An exposed stretch of protein chain poses a double chemical problem: its backbone needs hydrogen-bond partners, while its oily side chains need shelter from water. Immunodominant antigen B from Mammaliicoccus presents such a stretch, rich in isoleucine, serine and threonine. The structures and binding changes described here all came from a model's predictions, and none was observed in an experiment.

The target sequence was: MNKVAKLTIATSISIGTIFGIIDIPSQNGNDVEAATTPYYQFKGYTGYDGSFILDSTFINALEYKNITMNGFKVVQPQLNDGGAFTHRTSYDQTFYFGDKHESEYAASVKFPVKKKHITQSQIINAYGNDYTIEETSNGKNYRFIVGGNIIIFTMDDNYVTEVNIGEDLE

The starting minibinder, 63 residues long, was: SEEEERAAETLRRALPLAAEILSDVIRYLAAQNEGGELITYLVIIDIDVDEDANLYPSVEVYQ

This binder had a helix and two strands. Its first strand paired with the target from about Ala5 to Ile15, while the helix covered target Leu7, Ile13 and Ile15. Its second strand lay along target Gln78 and Asn80. At each step, a script mutated the working design, the best so far, and the variant was ranked against it for predicted binding. Mutations always refer to the binder.

The first step combined Leu38Lys, Asp46Leu and Leu55Met. Leu38 had rested on target Ser14 and Ile15, Asp46 had touched target Lys6 and hydrogen-bonded to Thr8, and Leu55 had grazed target Tyr64. The variant ranked far lower, with no dependable binding geometry. Putting charge at an oily contact while removing a polar partner may have mismatched both sites.

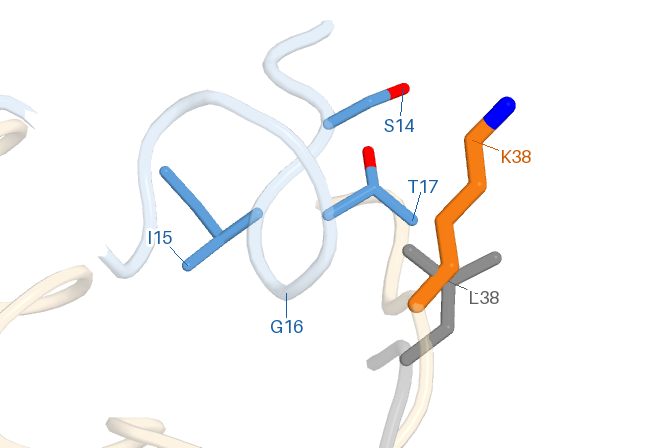
Leu38Lys beside target Ser14 to Thr17, with the old side chain gray, the new one orange and target residues blue. Only one of the repeated predictions is pictured each time, with dashes for its possible hydrogen bonds; the description keeps to bonds found in a majority of the models.

Next came Gln32Ser and Ser58Glu. Gln32 had lain against target Phe97 and Gly98, hydrogen-bonding to the backbone of Gly98, Asp99 and His101. Ser58 had only brushed target Lys65 and Gly148. This pair ranked lower, and the model could not place it reliably. Serine was perhaps too short to reach those backbone groups.

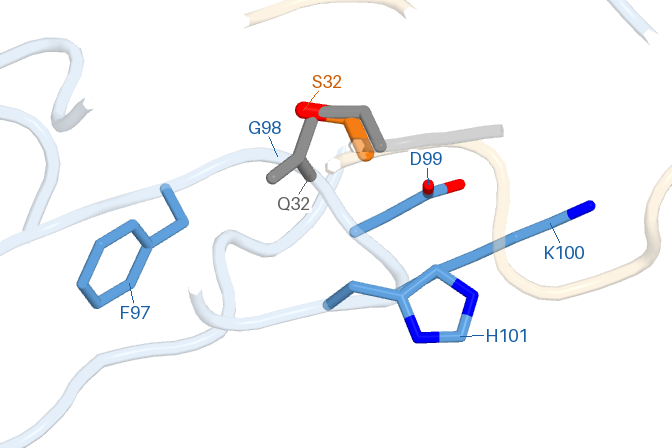
Gln32Ser laid onto the earlier pose, near target Phe97 to His101.

Leu17Trp and Val25Ser changed the helix, where Leu17 had leaned on target Tyr64 and Val25 had skimmed target Val75. The ranking fell steeply, and no trustworthy complex emerged. A bulky indole and a small polar side chain could each have upset the helix's packing.

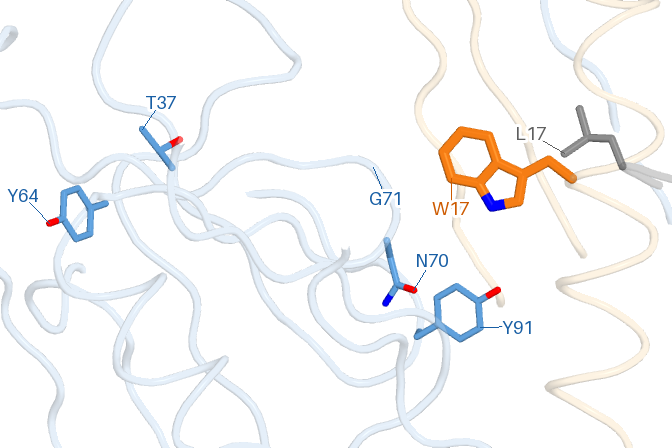
Leu17Trp with target Thr37, Tyr64, Asn70, Gly71 and Tyr91.

Leu11Glu and Ile26Phe replaced side chains that had covered target Leu7 and Ile13, respectively. The result ranked far lower, with its placement uncertain. Glutamate is costly to bury against leucine, and a rigid ring may not have fitted where isoleucine did.

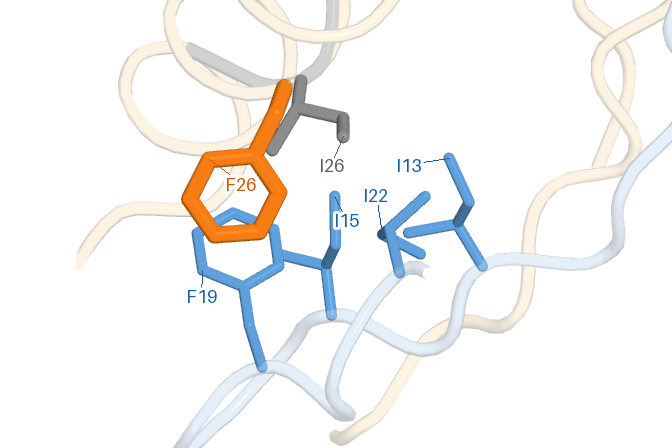
Ile26Phe laid onto the earlier pose, among target Ile13, Ile15, Phe19 and Ile22.

The following step paired Val49Leu with Glu60Arg. Val49 had made backbone hydrogen bonds to target Val4 and Ala5 and nestled against the latter, while Glu60 had touched target Gln78. This variant ranked far higher and became the working design.

The pose shifted, bringing the second strand onto a different patch. Arg60 lay against target Tyr40, Phe42 and Phe52 and formed a salt bridge with Asp55. Binder Tyr56 gained a hydrogen bond to target Tyr48, and Leu49 kept hold of target Ala5. Arginine's flat, positive end suits aromatic rings bordered by an acid, making it the likelier cause, although it was not tested alone.

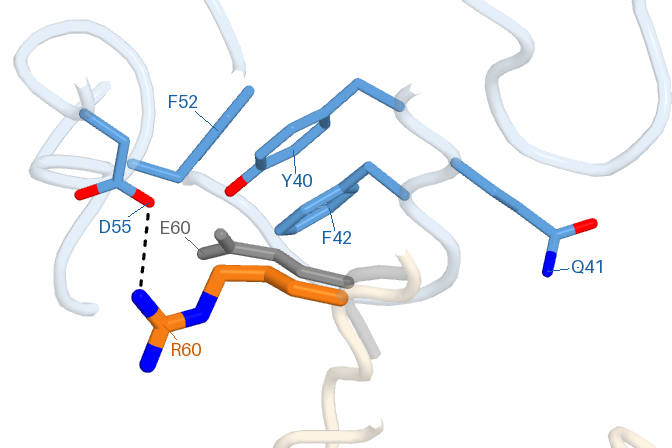
Glu60Arg with target Tyr40, Phe42, Phe52 and Asp55, the old binder laid onto the new pose.

Val25Thr, Glu37Arg and Leu49Val followed. Val25 had been at the fringe of target Ile13, Glu37 had grazed target Ile15 to Thr17, and Leu49 had held target Ala5. The trio ranked higher and was carried forward. Arg37 reached target Gly20 and Ala35, Thr25 made no lasting contact, and Val49 kept the same hold on target Ala5. Arginine's reach may have helped, and the earlier gain evidently did not require leucine at 49.

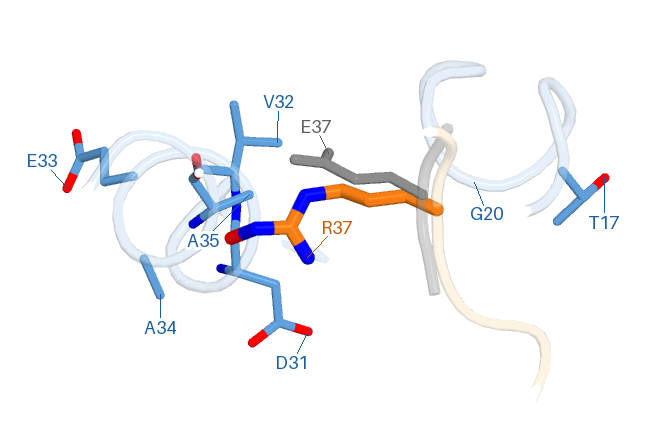
Glu37Arg near target Thr17, Gly20 and Asp31 to Ala35.

Asp46Asn, Val49Ile and Glu51Ile then altered the end of the first strand and its loop. The old residues had engaged target Lys6 and Thr8, Ala5, and Asn2, respectively. A large drop in rank followed. The binder adopted a different pose, in which none of the new residues held a stable contact. Losing two negative charges near the target's lysine-bearing tip may have disfavored the original alignment.

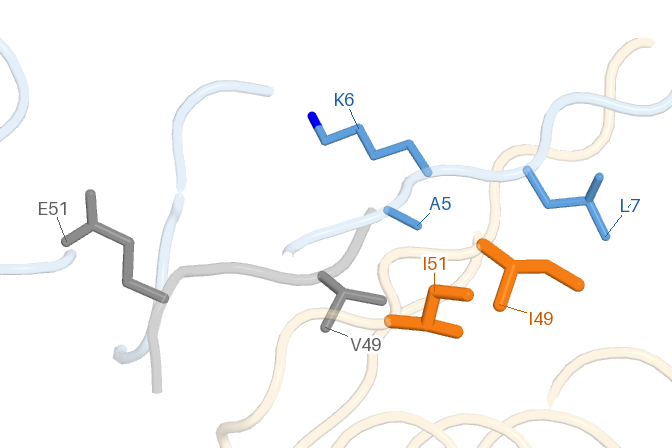
Glu51Ile and Val49Ile near target Ala5, Lys6 and Leu7, the old binder laid onto the new pose.

Another step brought Arg37Lys, Leu38Gln and Ile45Pro. Arg37 had touched target Gly20 and Ala35. Leu38 had covered target Ser14, Gly16 and Thr17, bonding to the last through its backbone, and Ile45 had paired with target Ile9. The variant ranked lower. Its pose moved, and all three replacements made only glancing contact. Proline lacks the backbone NH used in strand pairing, a plausible reason for losing the bond to target Ile9.

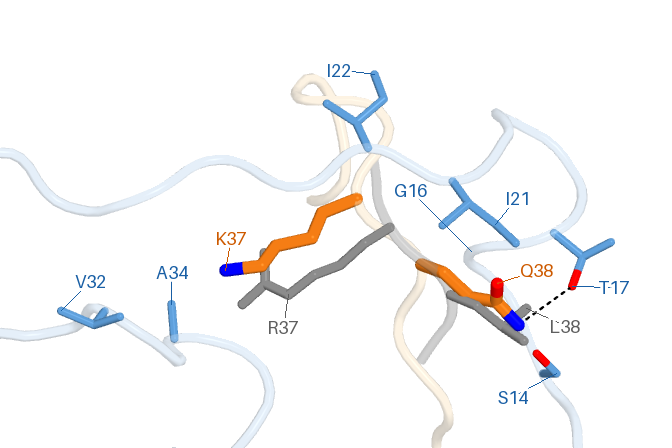
Arg37Lys and Leu38Gln with target Ser14, Thr17, Ile21 and Ala34.

Ile45Tyr and Glu51Asp changed the backbone partner of target Ile9 and the residue resting on target Asn2. Together they ranked far lower. Both contacts survived, so the local interface offered little explanation. Tyrosine may have fitted poorly within the binder itself, or favored the strand less than isoleucine did.

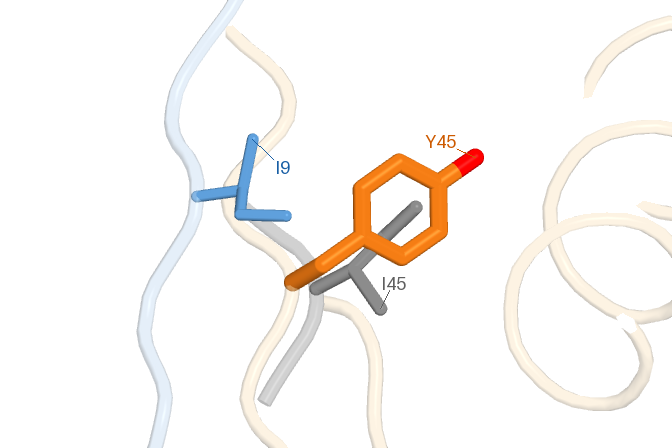
Ile45Tyr beside target Ile9.

Ile39Gln, Tyr41Leu and Tyr56Ser involved both strands. Ile39 and Tyr41 had paired with the backbone of target Ile15 and Ile13, and Tyr41 had also covered target Ile15 and Tyr39. Tyr56 had met target Tyr45 and Tyr48, hydrogen-bonding to the latter. This design ranked much lower and had no convincing pose. Removing two aromatic rings probably sacrificed packing that leucine and serine could not replace.

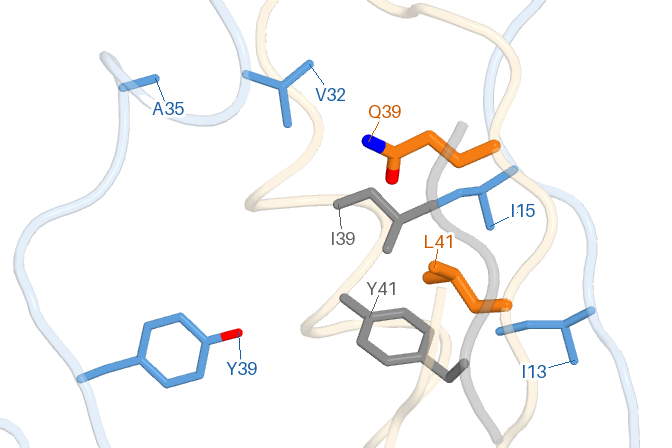
Tyr41Leu and Ile39Gln near target Ile13, Ile15 and Tyr39.

Leu42Ala was then combined with Glu51Asp. Leu42 had scarcely met target Thr11 and Ser12, while Glu51 had rested on target Asn2. The ranking was essentially unchanged, and the working design stayed. Ala42 grazed target Thr11, and Asp51 retained the old contact. Since aspartate seemed tolerated here, Ile45Tyr became the likelier cause of the earlier drop.

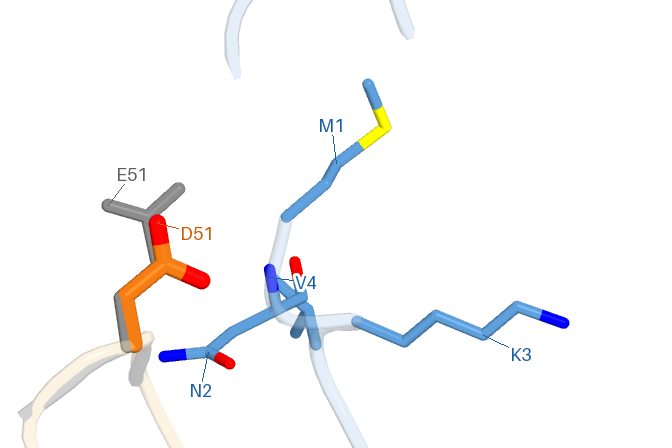
Glu51Asp beside target Met1 to Val4.

Pro16Ala and Gly35Ser came next. Pro16 had made no consistent target contact, and Gly35 had only brushed target Thr17. The pair ranked higher and became the working design. Neither new residue steadily touched the target, but binder Leu15 gained packing on target Leu7, and binder Leu29 and Ala30 on target Ile15. Replacing proline restores a backbone hydrogen-bond donor, which may have let the helix settle more closely, though serine's share remained unknown.

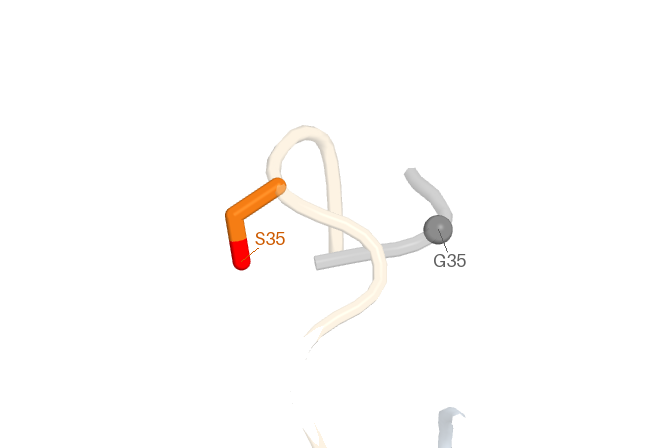
Gly35Ser, the old binder laid onto the new pose, with no target residue close enough to draw.

Ala14Arg, Ile39Met and Val59Ile were tried together. Ala14 had skimmed target Leu7, Ile39 had paired with target Ile15, and Val59 had both paired with and leaned on target Lys43. They ranked far lower. Met39 and Ile59 preserved the old contacts, and Arg14 even packed against target Leu7 and bonded to the backbone of Ala5. Elsewhere, binder Tyr41 lost target Ile15 and binder Asp48 lost target Lys6, so the larger side chains may have disturbed their surroundings.

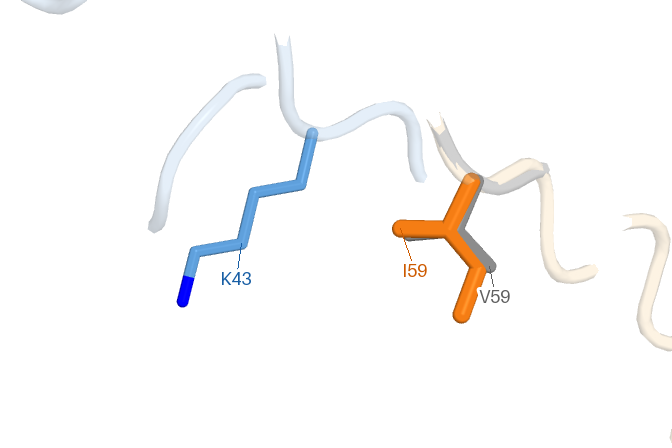
Val59Ile beside target Lys43.

Then came Val43Ile, Asp46Arg and Ser58Lys. Val43 had paired with target Thr11 and touched Ile13, Asp46 had hydrogen-bonded to target Thr8, and Ser58 had sat against target Phe42 and Gly44. The rank dropped sharply, and the model found no reliable arrangement. Added positive charge near target Lys6 and Lys43 could have been repulsive.

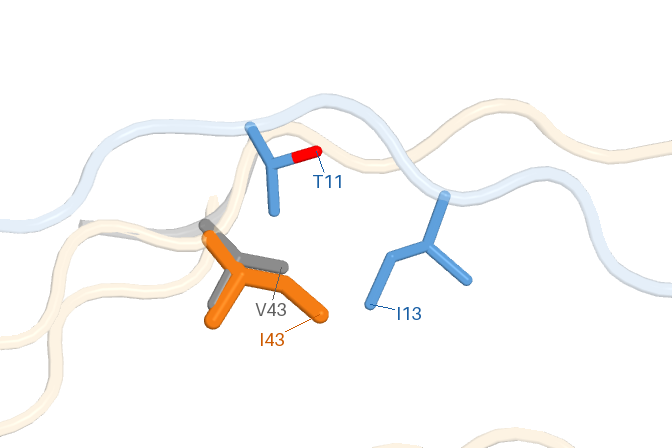
Val43Ile laid onto the earlier pose, beside target Thr11 and Ile13.

Val43Tyr, Ile45Ala and Val59Tyr replaced the backbone partners of target Thr11, Ile9 and Lys43; the valines had also packed against target Ile13 and Lys43. This combination ranked lower. The pairings persisted and Tyr43 added packing on target Thr11, but binder Tyr41 lost target Ile15. All three mutations removed beta-branched side chains, which favor strands, and that may have outweighed the extra contact.

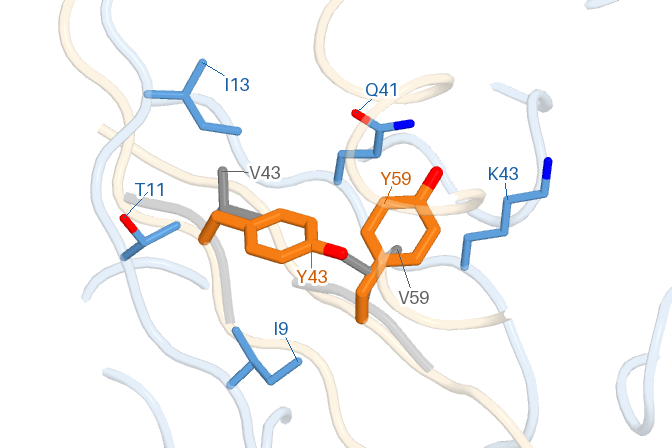
Val43Tyr and Val59Tyr with target Thr11, Ile13, Gln41 and Lys43.

The next set was Leu38Phe, Glu51Tyr and Pro57Ile. Leu38 had covered target Gly16 to Ile18 and bonded to the backbone of Thr17. Glu51 had touched target Asn2, and Pro57 had paired with and rested on target Tyr45. The design landed far lower in the ranking. In a shifted pose, Phe38 kept only packing on target Ser14, and Ile57 paired with target Gln41 instead. Tyr51 gained a backbone bond to target Asn2 and packing on Val4, apparently too little to offset the slipped strand.

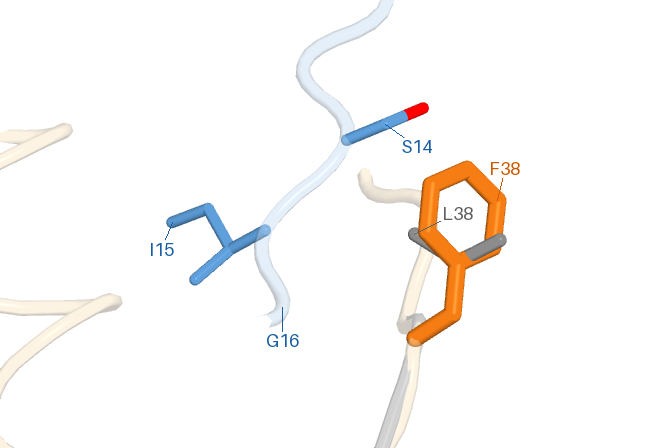
Leu38Phe near target Ser14, Ile15 and Gly16, the old binder laid onto the new pose.

Arg37Ala and Arg60Glu exchanged two arginines. Arg37 by then only grazed target Ile15 to Thr17, while Arg60 lay on the aromatic patch and bridged to target Asp55. The variant ranked far lower. The pose moved, Ala37 remained marginal, and Glu60 found no lasting partner. An acid would be expected to repel target Asp55, which strengthened the case for Arg60 without isolating it.

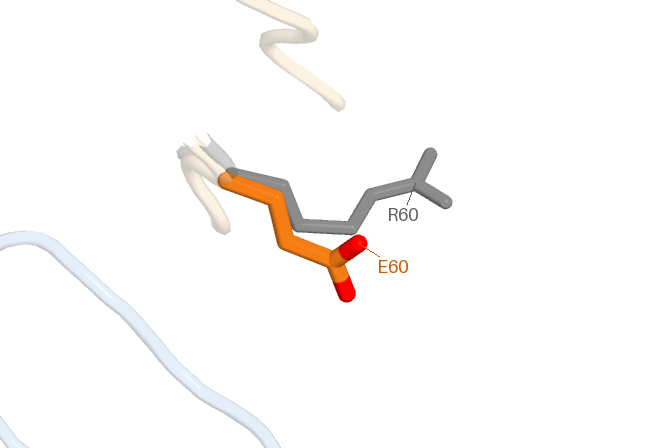
Arg60Glu, the old binder laid onto the new pose, with no target residue close enough to draw.

Leu22Tyr and Gln32Leu concerned the helix, where Leu22 had covered target Ile13 and Gln32 had skimmed target Tyr39. Their ranking was much lower. Tyr22 touched target Thr11 as well as Ile13, while Leu32 made no stable contact. Binder Tyr41 and Gln63 lost target Tyr39, and Arg60 lost target Phe52, suggesting that the ring may have nudged the interface out of fit.

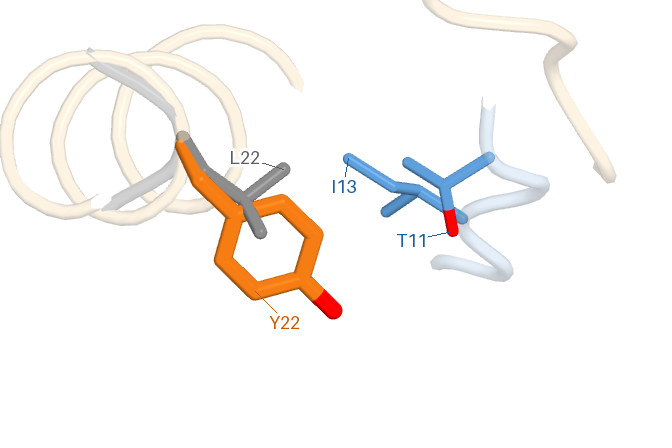
Leu22Tyr beside target Thr11 and Ile13, the old binder laid onto the new pose.

Leu38Gln was paired with Ser58Thr. Leu38 had held target Gly16 to Ile18, and Ser58 had met target Phe42 and Gly44. The pair ranked lower. Thr58 kept those contacts, whereas Gln38 touched target Ser14 and Ile18 but lost the backbone bond to Thr17. Leucine's branched, nonpolar shape may seat this loop better, although binder Tyr56 also lost target Tyr45.

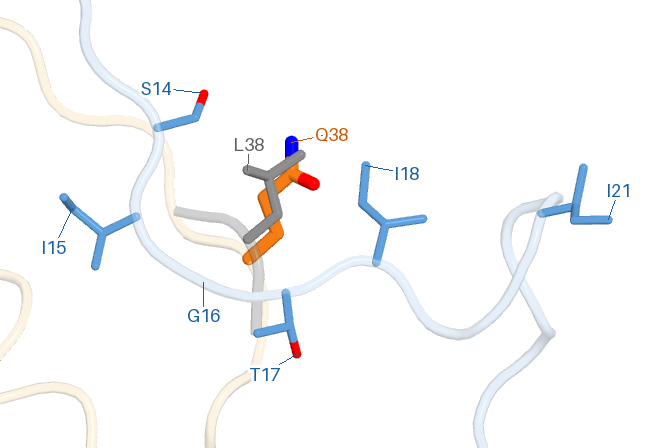
Leu38Gln with target Ser14 to Ile18 and Ile21.

The best design overall was therefore the one reached with Pro16Ala and Gly35Ser, which also carried Val25Thr, Glu37Arg and Glu60Arg. It ranked far higher than the start, with a confidently predicted interface.

Its sequence was: SEEEERAAETLRRALALAAEILSDTIRYLAAQNESGRLITYLVIIDIDVDEDANLYPSVRVYQ

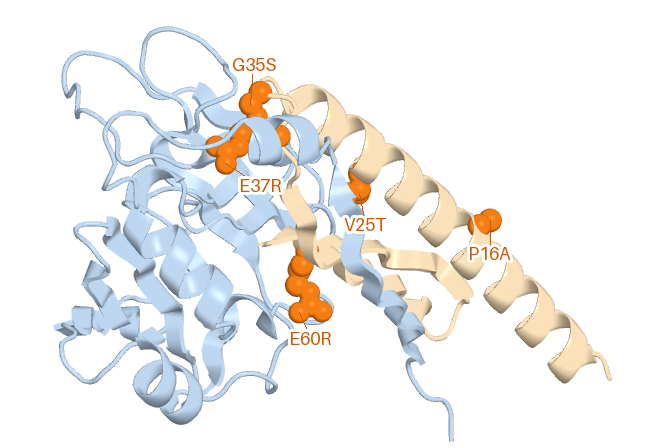
The final complex, with the target pale blue, the binder pale orange and side chains that differ from the start as orange spheres.

What the predictions favored was a binder pairing with two target strands. Binder Ile39, Tyr41, Val43, Ile45, Ile47 and Val49 matched the target backbone from Ile15 back to Ala5, while Pro57, Val59 and Val61 matched target Tyr45, Lys43 and Gln41. A proline-free helix sheltered target Leu7, Ile13 and Ile15 with aliphatic side chains at 15, 22, 26, 29 and 30.

The preferred binder side chains were compact and beta-branched at 43, 45 and 59, leucine at 38, and tyrosine at 41 and 56 against the target's own tyrosines. Aspartates at 46 and 48 suited target Thr8 and Lys6, and arginine at 60 suited the aromatic patch beside target Asp55.

Since mutations always came in groups, the cautions are inferences. The predictions argued against proline at 45, positive charge at 46, an acid at 60, and bulky rings replacing snug aliphatic side chains, even where a ring added contacts of its own.